The target was a YmaF family protein from Bacillota, possibly a single domain of it, with the sequence: MPKKKAVISTKKTSSKKPQRHVHEFEGSTQLAEEGEERHNHRFAGVTGQAIPVGNSHVHEIDLTRTDFFDHFHNLKKIRTGPAISVGNGKHVHFVTGQTTLNDGHVHKFKFATLIQSPLVN

The site consisted of several strands and their adjoining loops. Against it lay a helical minibinder of 88 residues, which began as: SSSMLEALLELASEVSGGEDGALASFVKWFAQMFSEEEDEEMQQTMAVQFRRILQEFLDDDNDNNDDNENLARLARAFLRAMQRLAQS

Computed backbone of the complex, before any changes:
Amino acid sequence: MPKKKAVISTKKTSSKKPQRHVHEFEGSTQLAEEGEERHNHRFAGVTGQAIPVGNSHVHEIDLTRTDFFDHFHNLKKIRTGPAISVGNGKHVHFVTGQTTLNDGHVHKFKFATLIQSPLVN
Amino acid sequence: SSSMLEALLELASEVSGGEDGALASFVKWFAQMFSEEEDEEMQQTMAVQFRRILQEFLDDDNDNNDDNENLARLARAFLRAMQRLAQS
């Protein structure tokens, strides 16, 4: 049993949580289907708050609906990759995954979020 | 796709004045991810996302400080990249 009192090292010490922030995002899915049914969808949204992972963090994207043509899909419970610095204390996240199943198919996607907001504090 | 990669690498060179800096590193990383993507529509989507990230970066840091020269280089490189995407 390696861990013992370290788990009990209390939250009442003055440790601070990372500042909360979110990212706006927009993008398009990859093509799916064949022939005249080949198509993609557009989407836009906002991530959830930062979720600490190791020495970095990720975000969750949930319940983001794709565009309305004759059907739609959702981005559901998608986790971003870790923070990617772009300088001046700003960062983005890369996101990959696939949509929910609808109309007999799914769409894959990959995109980058916009820079975090708020920027500081 | 090859011309887009060249444009992105040229942009990274313009921004950093070399190969240093977080922005230059991000641009090189993006260029690598872009070059690995074989789906042309995804490449177009990534290019739009890259443009918007750069625009947001510049909008917040456009105060004519020591970075004004770098912002001008970035804008020129970005416009060249967009021209290469539109080339017939």

Binder helix 2 rested F26, W29 and M33 on a hydrophobic patch formed by target I84, V86, V92 and F94. Helix 3 ran from target L31 to target K90, hydrogen bonding to exposed backbone along the way. All structures and outcomes described here came from computation, and none was measured experimentally.

The first replacement, T45S, was predicted to be advantageous and was carried forward. Threonine in helix 3 had only grazed target G27 and S28, whereas serine hydrogen bonded to the S28 backbone. Removing the methyl group probably let the hydroxyl approach the strand.

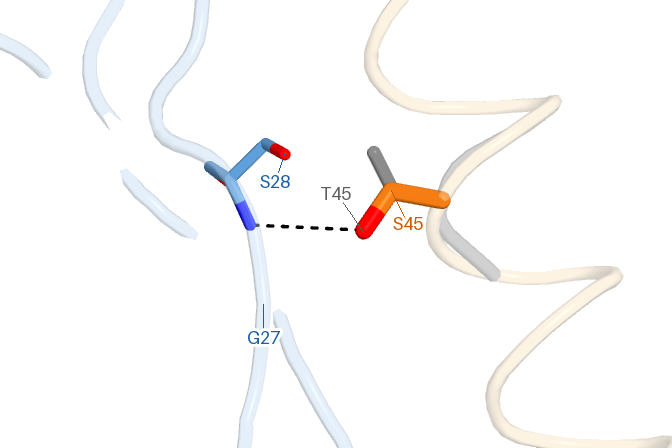
T45S beside target G27 and S28, with the old side chain gray, the new one orange and target residues blue. Each close-up shows one of several predicted models, with close polar atoms joined by dashes; only those that persist from model to model count as bonds in the text.

Q49N had a positive predicted effect and joined the running best. Glutamine had bonded to the backbone of target E26 and A112 and leaned on F111. Asparagine kept the A112 bond and settled against that residue, suggesting that a shorter amide suited the spacing.

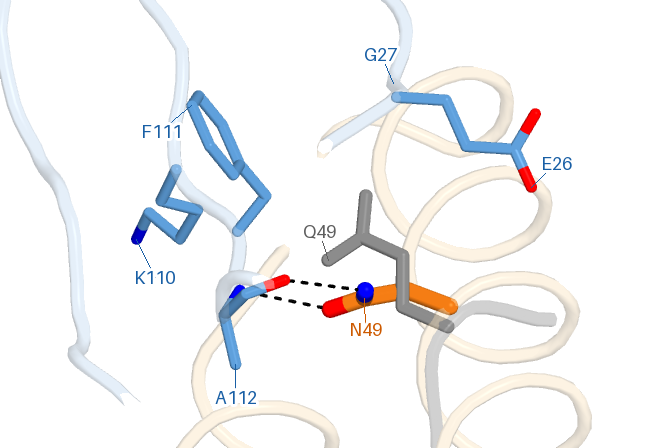
Q49N among target E26, F111 and A112.

L23Y was predicted to be severely damaging. Leucine in helix 2 had lightly brushed target V86, and with tyrosine the binder could not be placed reliably. The ring may have been too large, but no contacts were available to confirm this.

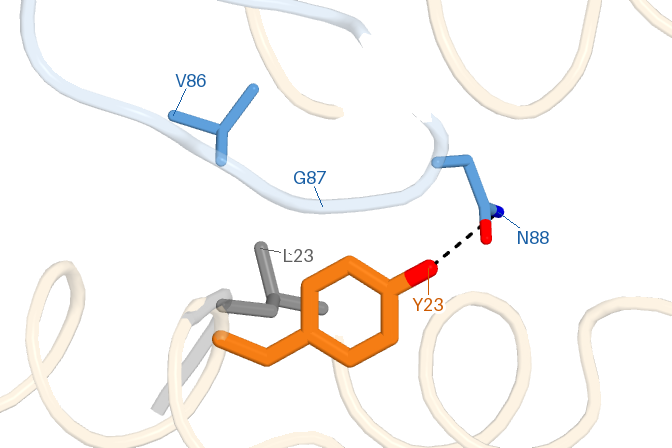
L23Y near target V86, G87 and N88.

For D39S+S45E, the predicted effect was strongly negative. Binder D39, in a loop, had lain against target Q30 and L31 and bonded to the L31 backbone, whereas serine scarcely reached L31. Glutamate at 45 traded the target S28 hydrogen bond for a salt bridge to target R42. Either lost backbone bond could have been responsible.

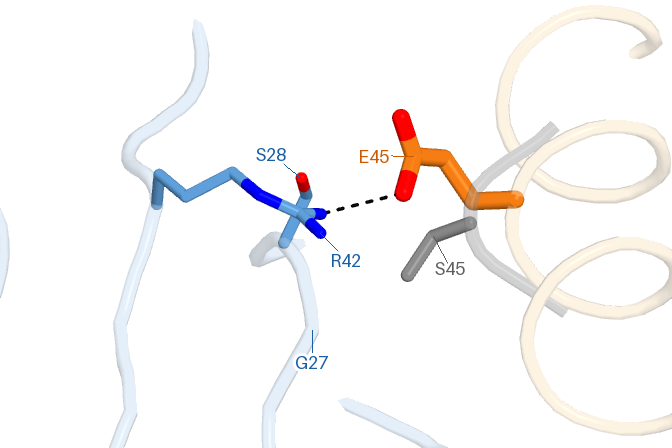
S45E with target G27, S28 and R42.

E56Q was predicted to be tolerated, leaving the running best unchanged. Glutamine kept the bond to the target I115 backbone and removed a negative charge near target E24, but gave up contact with L114. These changes may have offset each other.

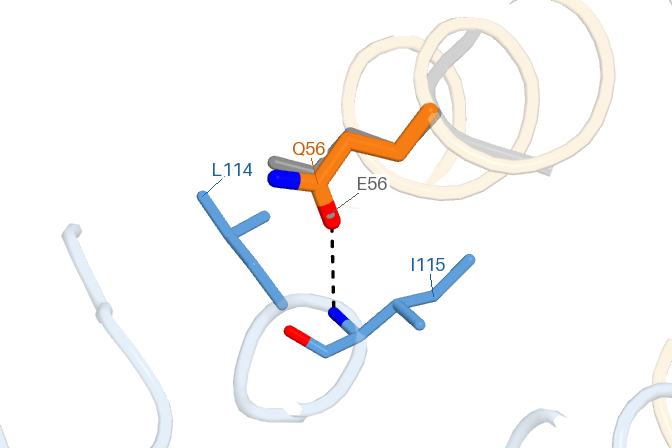
E56Q beside target L114 and I115.

The variant E41R+E56T was predicted to be highly damaging. Binder E41 had rested on target L31 and N40, and binder E56 on target L114 and I115, toward opposite ends of helix 3. No dependable complex emerged, so the two replacements could not be assessed separately.

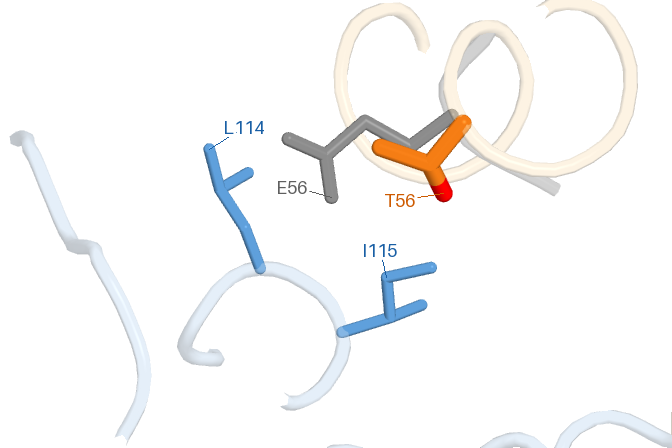
E56T beside target L114 and I115.

F57G had a neutral predicted effect and was not retained. Phenylalanine had covered target V86, G87, N88 and K90, while glycine offered only a backbone bond to N88. Binder F26 and W29 gained hydrophobic contacts elsewhere, which perhaps compensated for the missing ring.

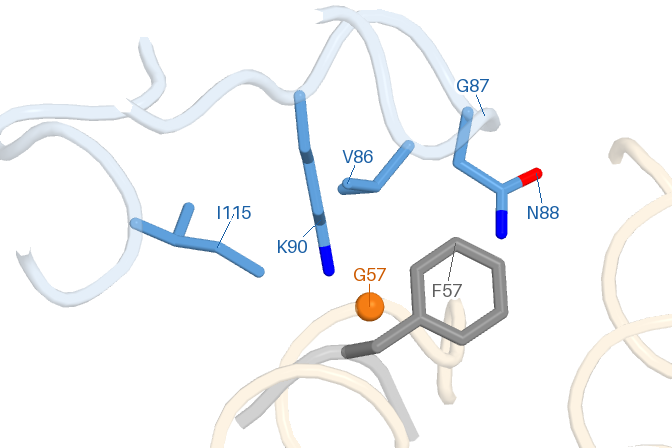
F57G with target V86, G87, N88 and K90.

A strongly negative effect was predicted for N49L, which left the binder without a credible placement. Leucine is close to asparagine in size, but its side chain cannot hydrogen bond to the target A112 backbone, so the amide appeared to matter.

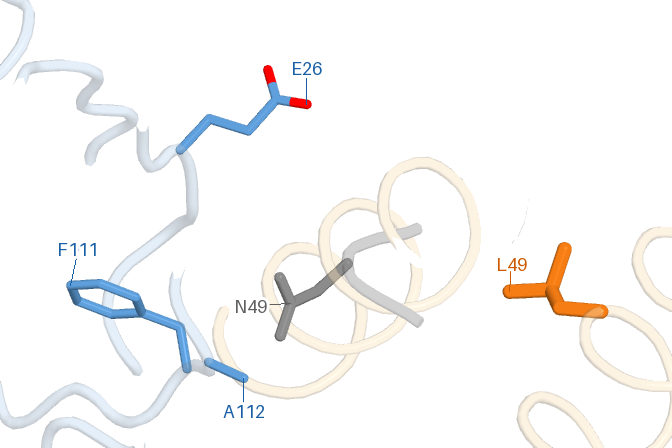
N49L, laid onto the earlier design's pose, near target E26, F111 and A112.

R52K was predicted to be tolerated but was not adopted. Arginine had lain against target L114, and lysine instead formed a salt bridge with target E26. Either basic side chain apparently found a useful partner here.

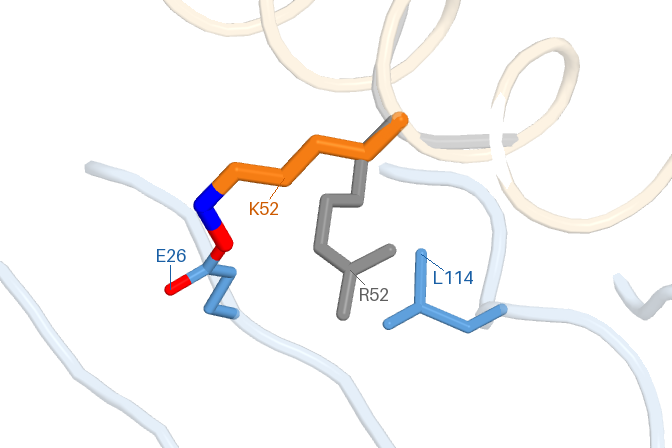
R52K with target E26 and L114.

With L23K+F57L, the predicted effect was strongly negative. Lysine at 23 merely skimmed target V86 and N88, bringing a charge beside a hydrophobic residue. Leucine at 57 touched target V86 and I115 but lost the backbone bond to K90. This variant alone could not show which change mattered.

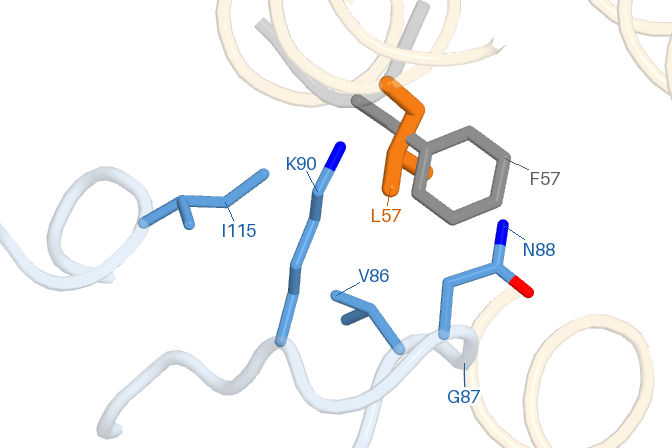
F57L, as part of L23K+F57L, near target V86, K90 and I115.

F57L on its own was predicted to be tolerated, and the running best stayed as it was. Leucine again met target V86 and I115. The damage in the preceding pair therefore probably came from L23K, alone or in combination.

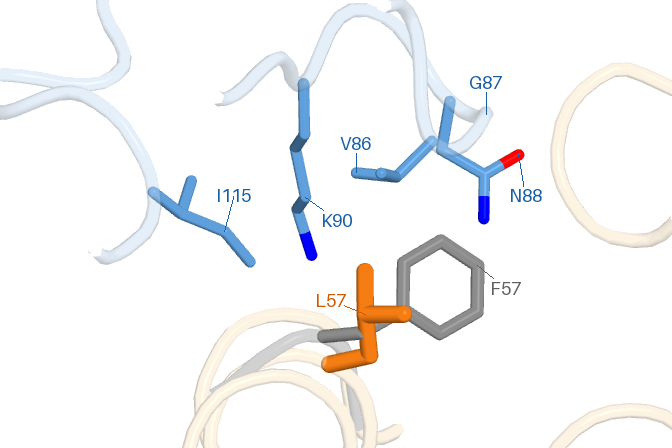
F57L alone near target V86, K90 and I115.

E37W was predicted to be very damaging. This glutamate in the binder loop had hydrogen bonded to target Q30 and formed a salt bridge with target K110. Tryptophan lay against both but supplied neither interaction. Binder E36 took over the pairing with K110, which was apparently not enough.

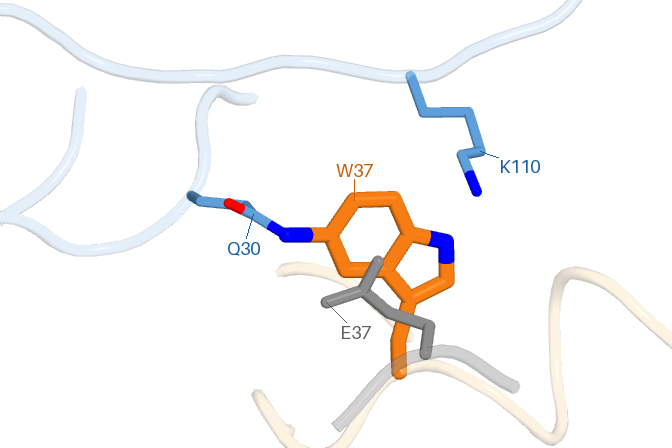
E37W beside target Q30 and K110.

The predicted effect of A22L+W29R+F57V was positive, and this variant became the running best. Leucine at 22 extended alanine's contact with target S85 and V86 to G87. Arginine at 29 lay on target I84 and F94 as tryptophan had, presumably using its aliphatic stem, and valine at 57 kept target V86 and the K90 backbone bond. Binder F26 and F30 also gained contact with target F94. Helix 2 may have seated better, although no single replacement could be credited.

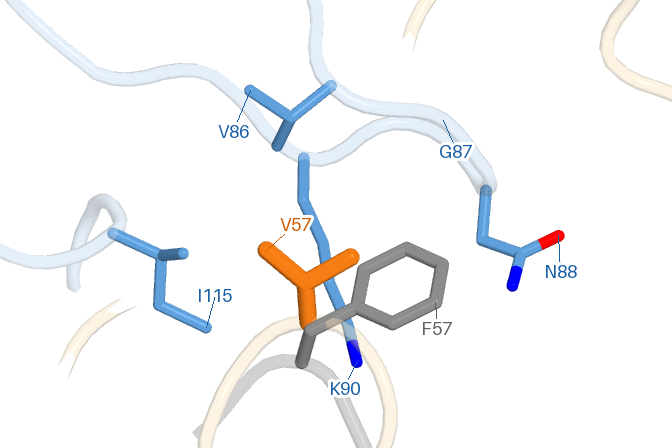
F57V with target V86, G87, N88 and K90.

E41Y was predicted to be neutral and was set aside. Tyrosine preserved glutamate's contact with target L31 and added N40 without evident benefit, suggesting that this position did not require a negative charge.

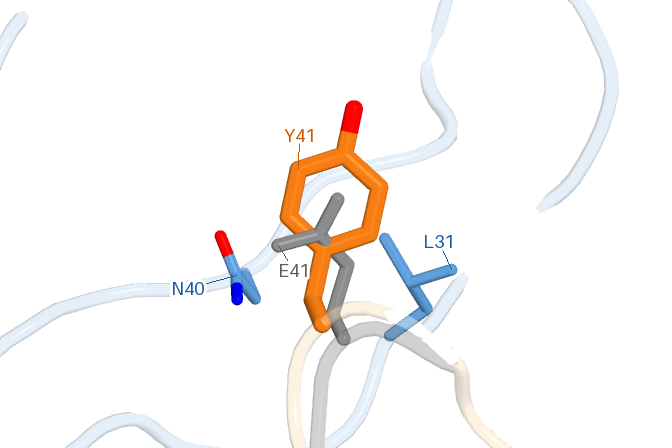
E41Y beside target L31 and N40.

For D39K, the predicted effect was negative. Lysine made no lasting contact where aspartate had held target Q30 and L31, and nearby binder E37 lost its bonds to target Q30 and K110. The charge reversal seemed to disengage the loop, despite new contacts from binder F26, M33 and F34.

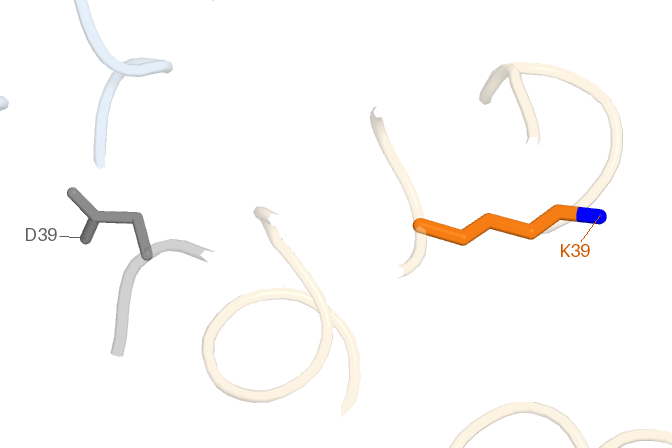
D39K, with the old binder laid onto the new pose and no target residue close enough to draw.

N49F was predicted to be severely damaging. The ring pressed against target F111 and A112, but asparagine's bond to the A112 backbone was gone. Together with N49L, this implied that hydrophobic contact could not substitute for a polar partner to the strand.

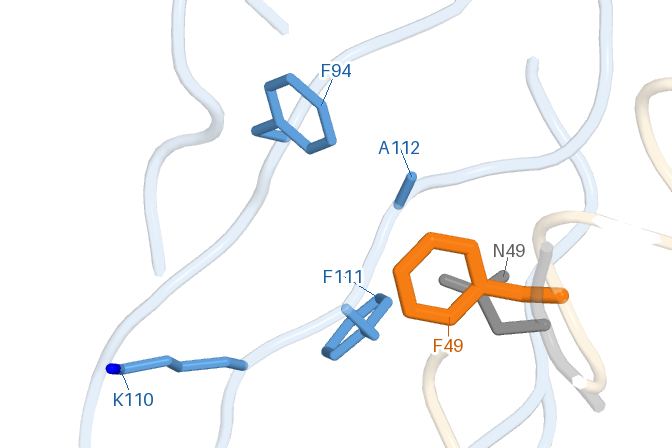
N49F among target F94, K110, F111 and A112.

M42K+D60Y had a strongly negative predicted effect and yielded no trustworthy arrangement of the chains. Methionine had sat against target Q30, F109 and K110, while aspartate had only brushed target N88. Repulsion between the new lysine and target K110 was plausible, but the tyrosine could not be ruled out.

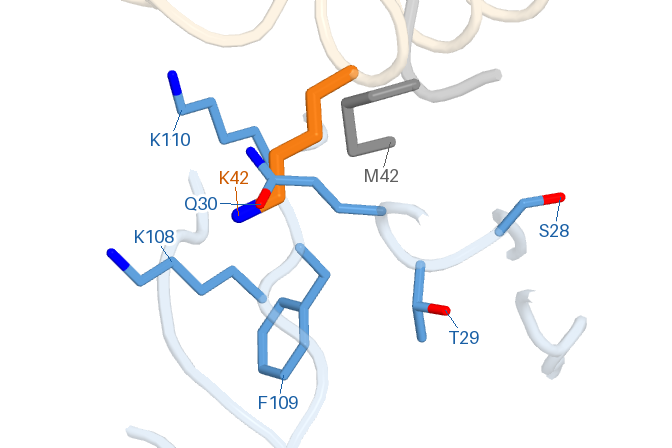
M42K, laid onto the earlier design's pose, near target Q30, F109 and K110.

M42L+L71R was predicted to be advantageous, and both replacements were kept. Leucine at 42 remained against target Q30 and K110, though no longer F109. In helix 4, arginine at 71 reached target N88 from a position that had made no stable contact, and binder E19 gained a bond to the N88 backbone. Engaging this target loop may have helped, but neither replacement was tested alone.

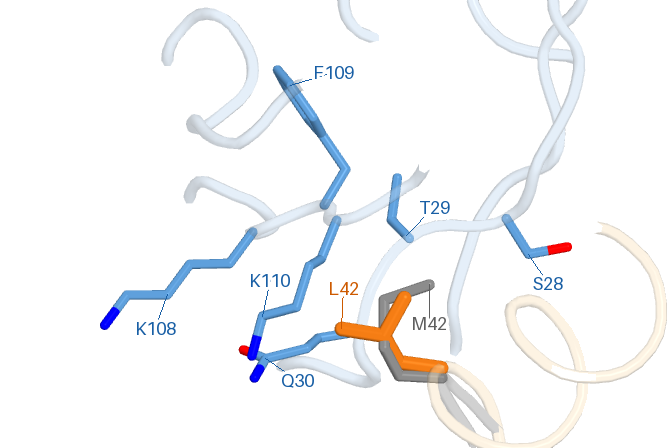
M42L near target Q30, F109 and K110.

D39T was predicted to be highly damaging. Threonine hardly reached target L31, losing aspartate's backbone bond there and its contact with Q30. Serine and lysine had forfeited the same bond, which pointed to aspartate as an anchor for the binder loop.

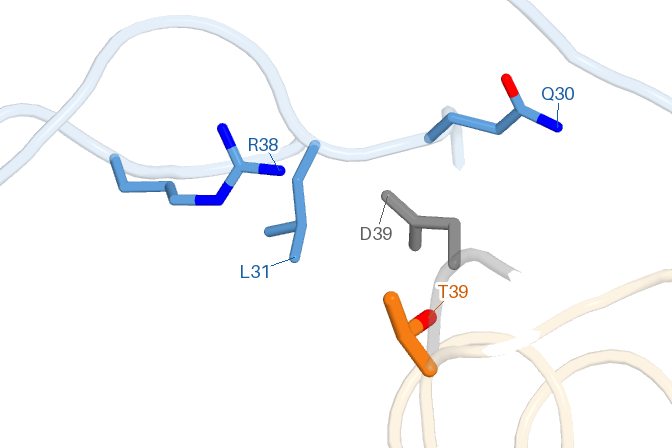
D39T with target Q30, L31 and R38.

The best design overall carried A22L+W29R+M42L+S45 and N49 from the two earliest replacements, together with F57V+L71R, and was predicted to be far better than the start. Its sequence was: SSSMLEALLELASEVSGGEDGLLASFVKRFAQMFSEEEDEELQQSMAVNFRRILQEVLDDDNDNNDDNENRARLARAFLRAMQRLAQS

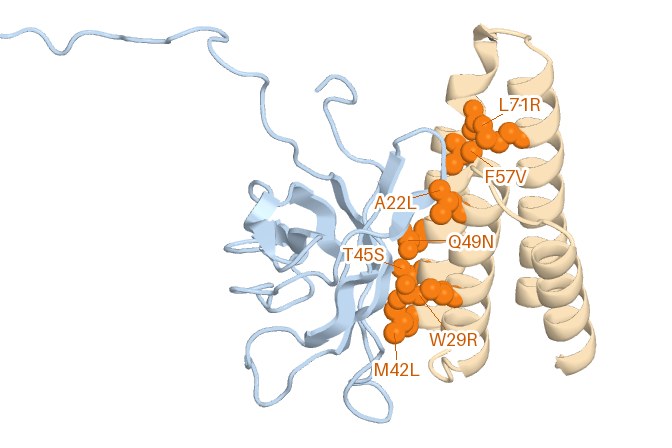
The whole final complex, with the target pale blue, the binder pale orange and side chains that differ from the start as orange spheres.

Taken together, the predictions favored a binder that combined hydrophobic cover with hydrogen bonds to the target's backbone. Binder L22, L23, F26, F30 and M33, assisted by R29, covered the surface around target I84, V86 and F94. Short polar side chains served best at binder 39, 45 and 49: aspartate for target L31, serine for S28 and asparagine for A112. Near target Q30 and K110, the preference was for glutamate at binder 37 and an uncharged hydrophobic residue at 42, while binder E19 and R71 engaged target N88.

There was more latitude at binder 41 (glutamate or tyrosine), 52 (arginine or lysine), 56 (glutamate or glutamine) and 57, which needed no aromatic ring. The predictions disfavored hydrophobic residues at binder 49, tryptophan at 37, loss of aspartate at 39, and tyrosine or probably lysine at 23.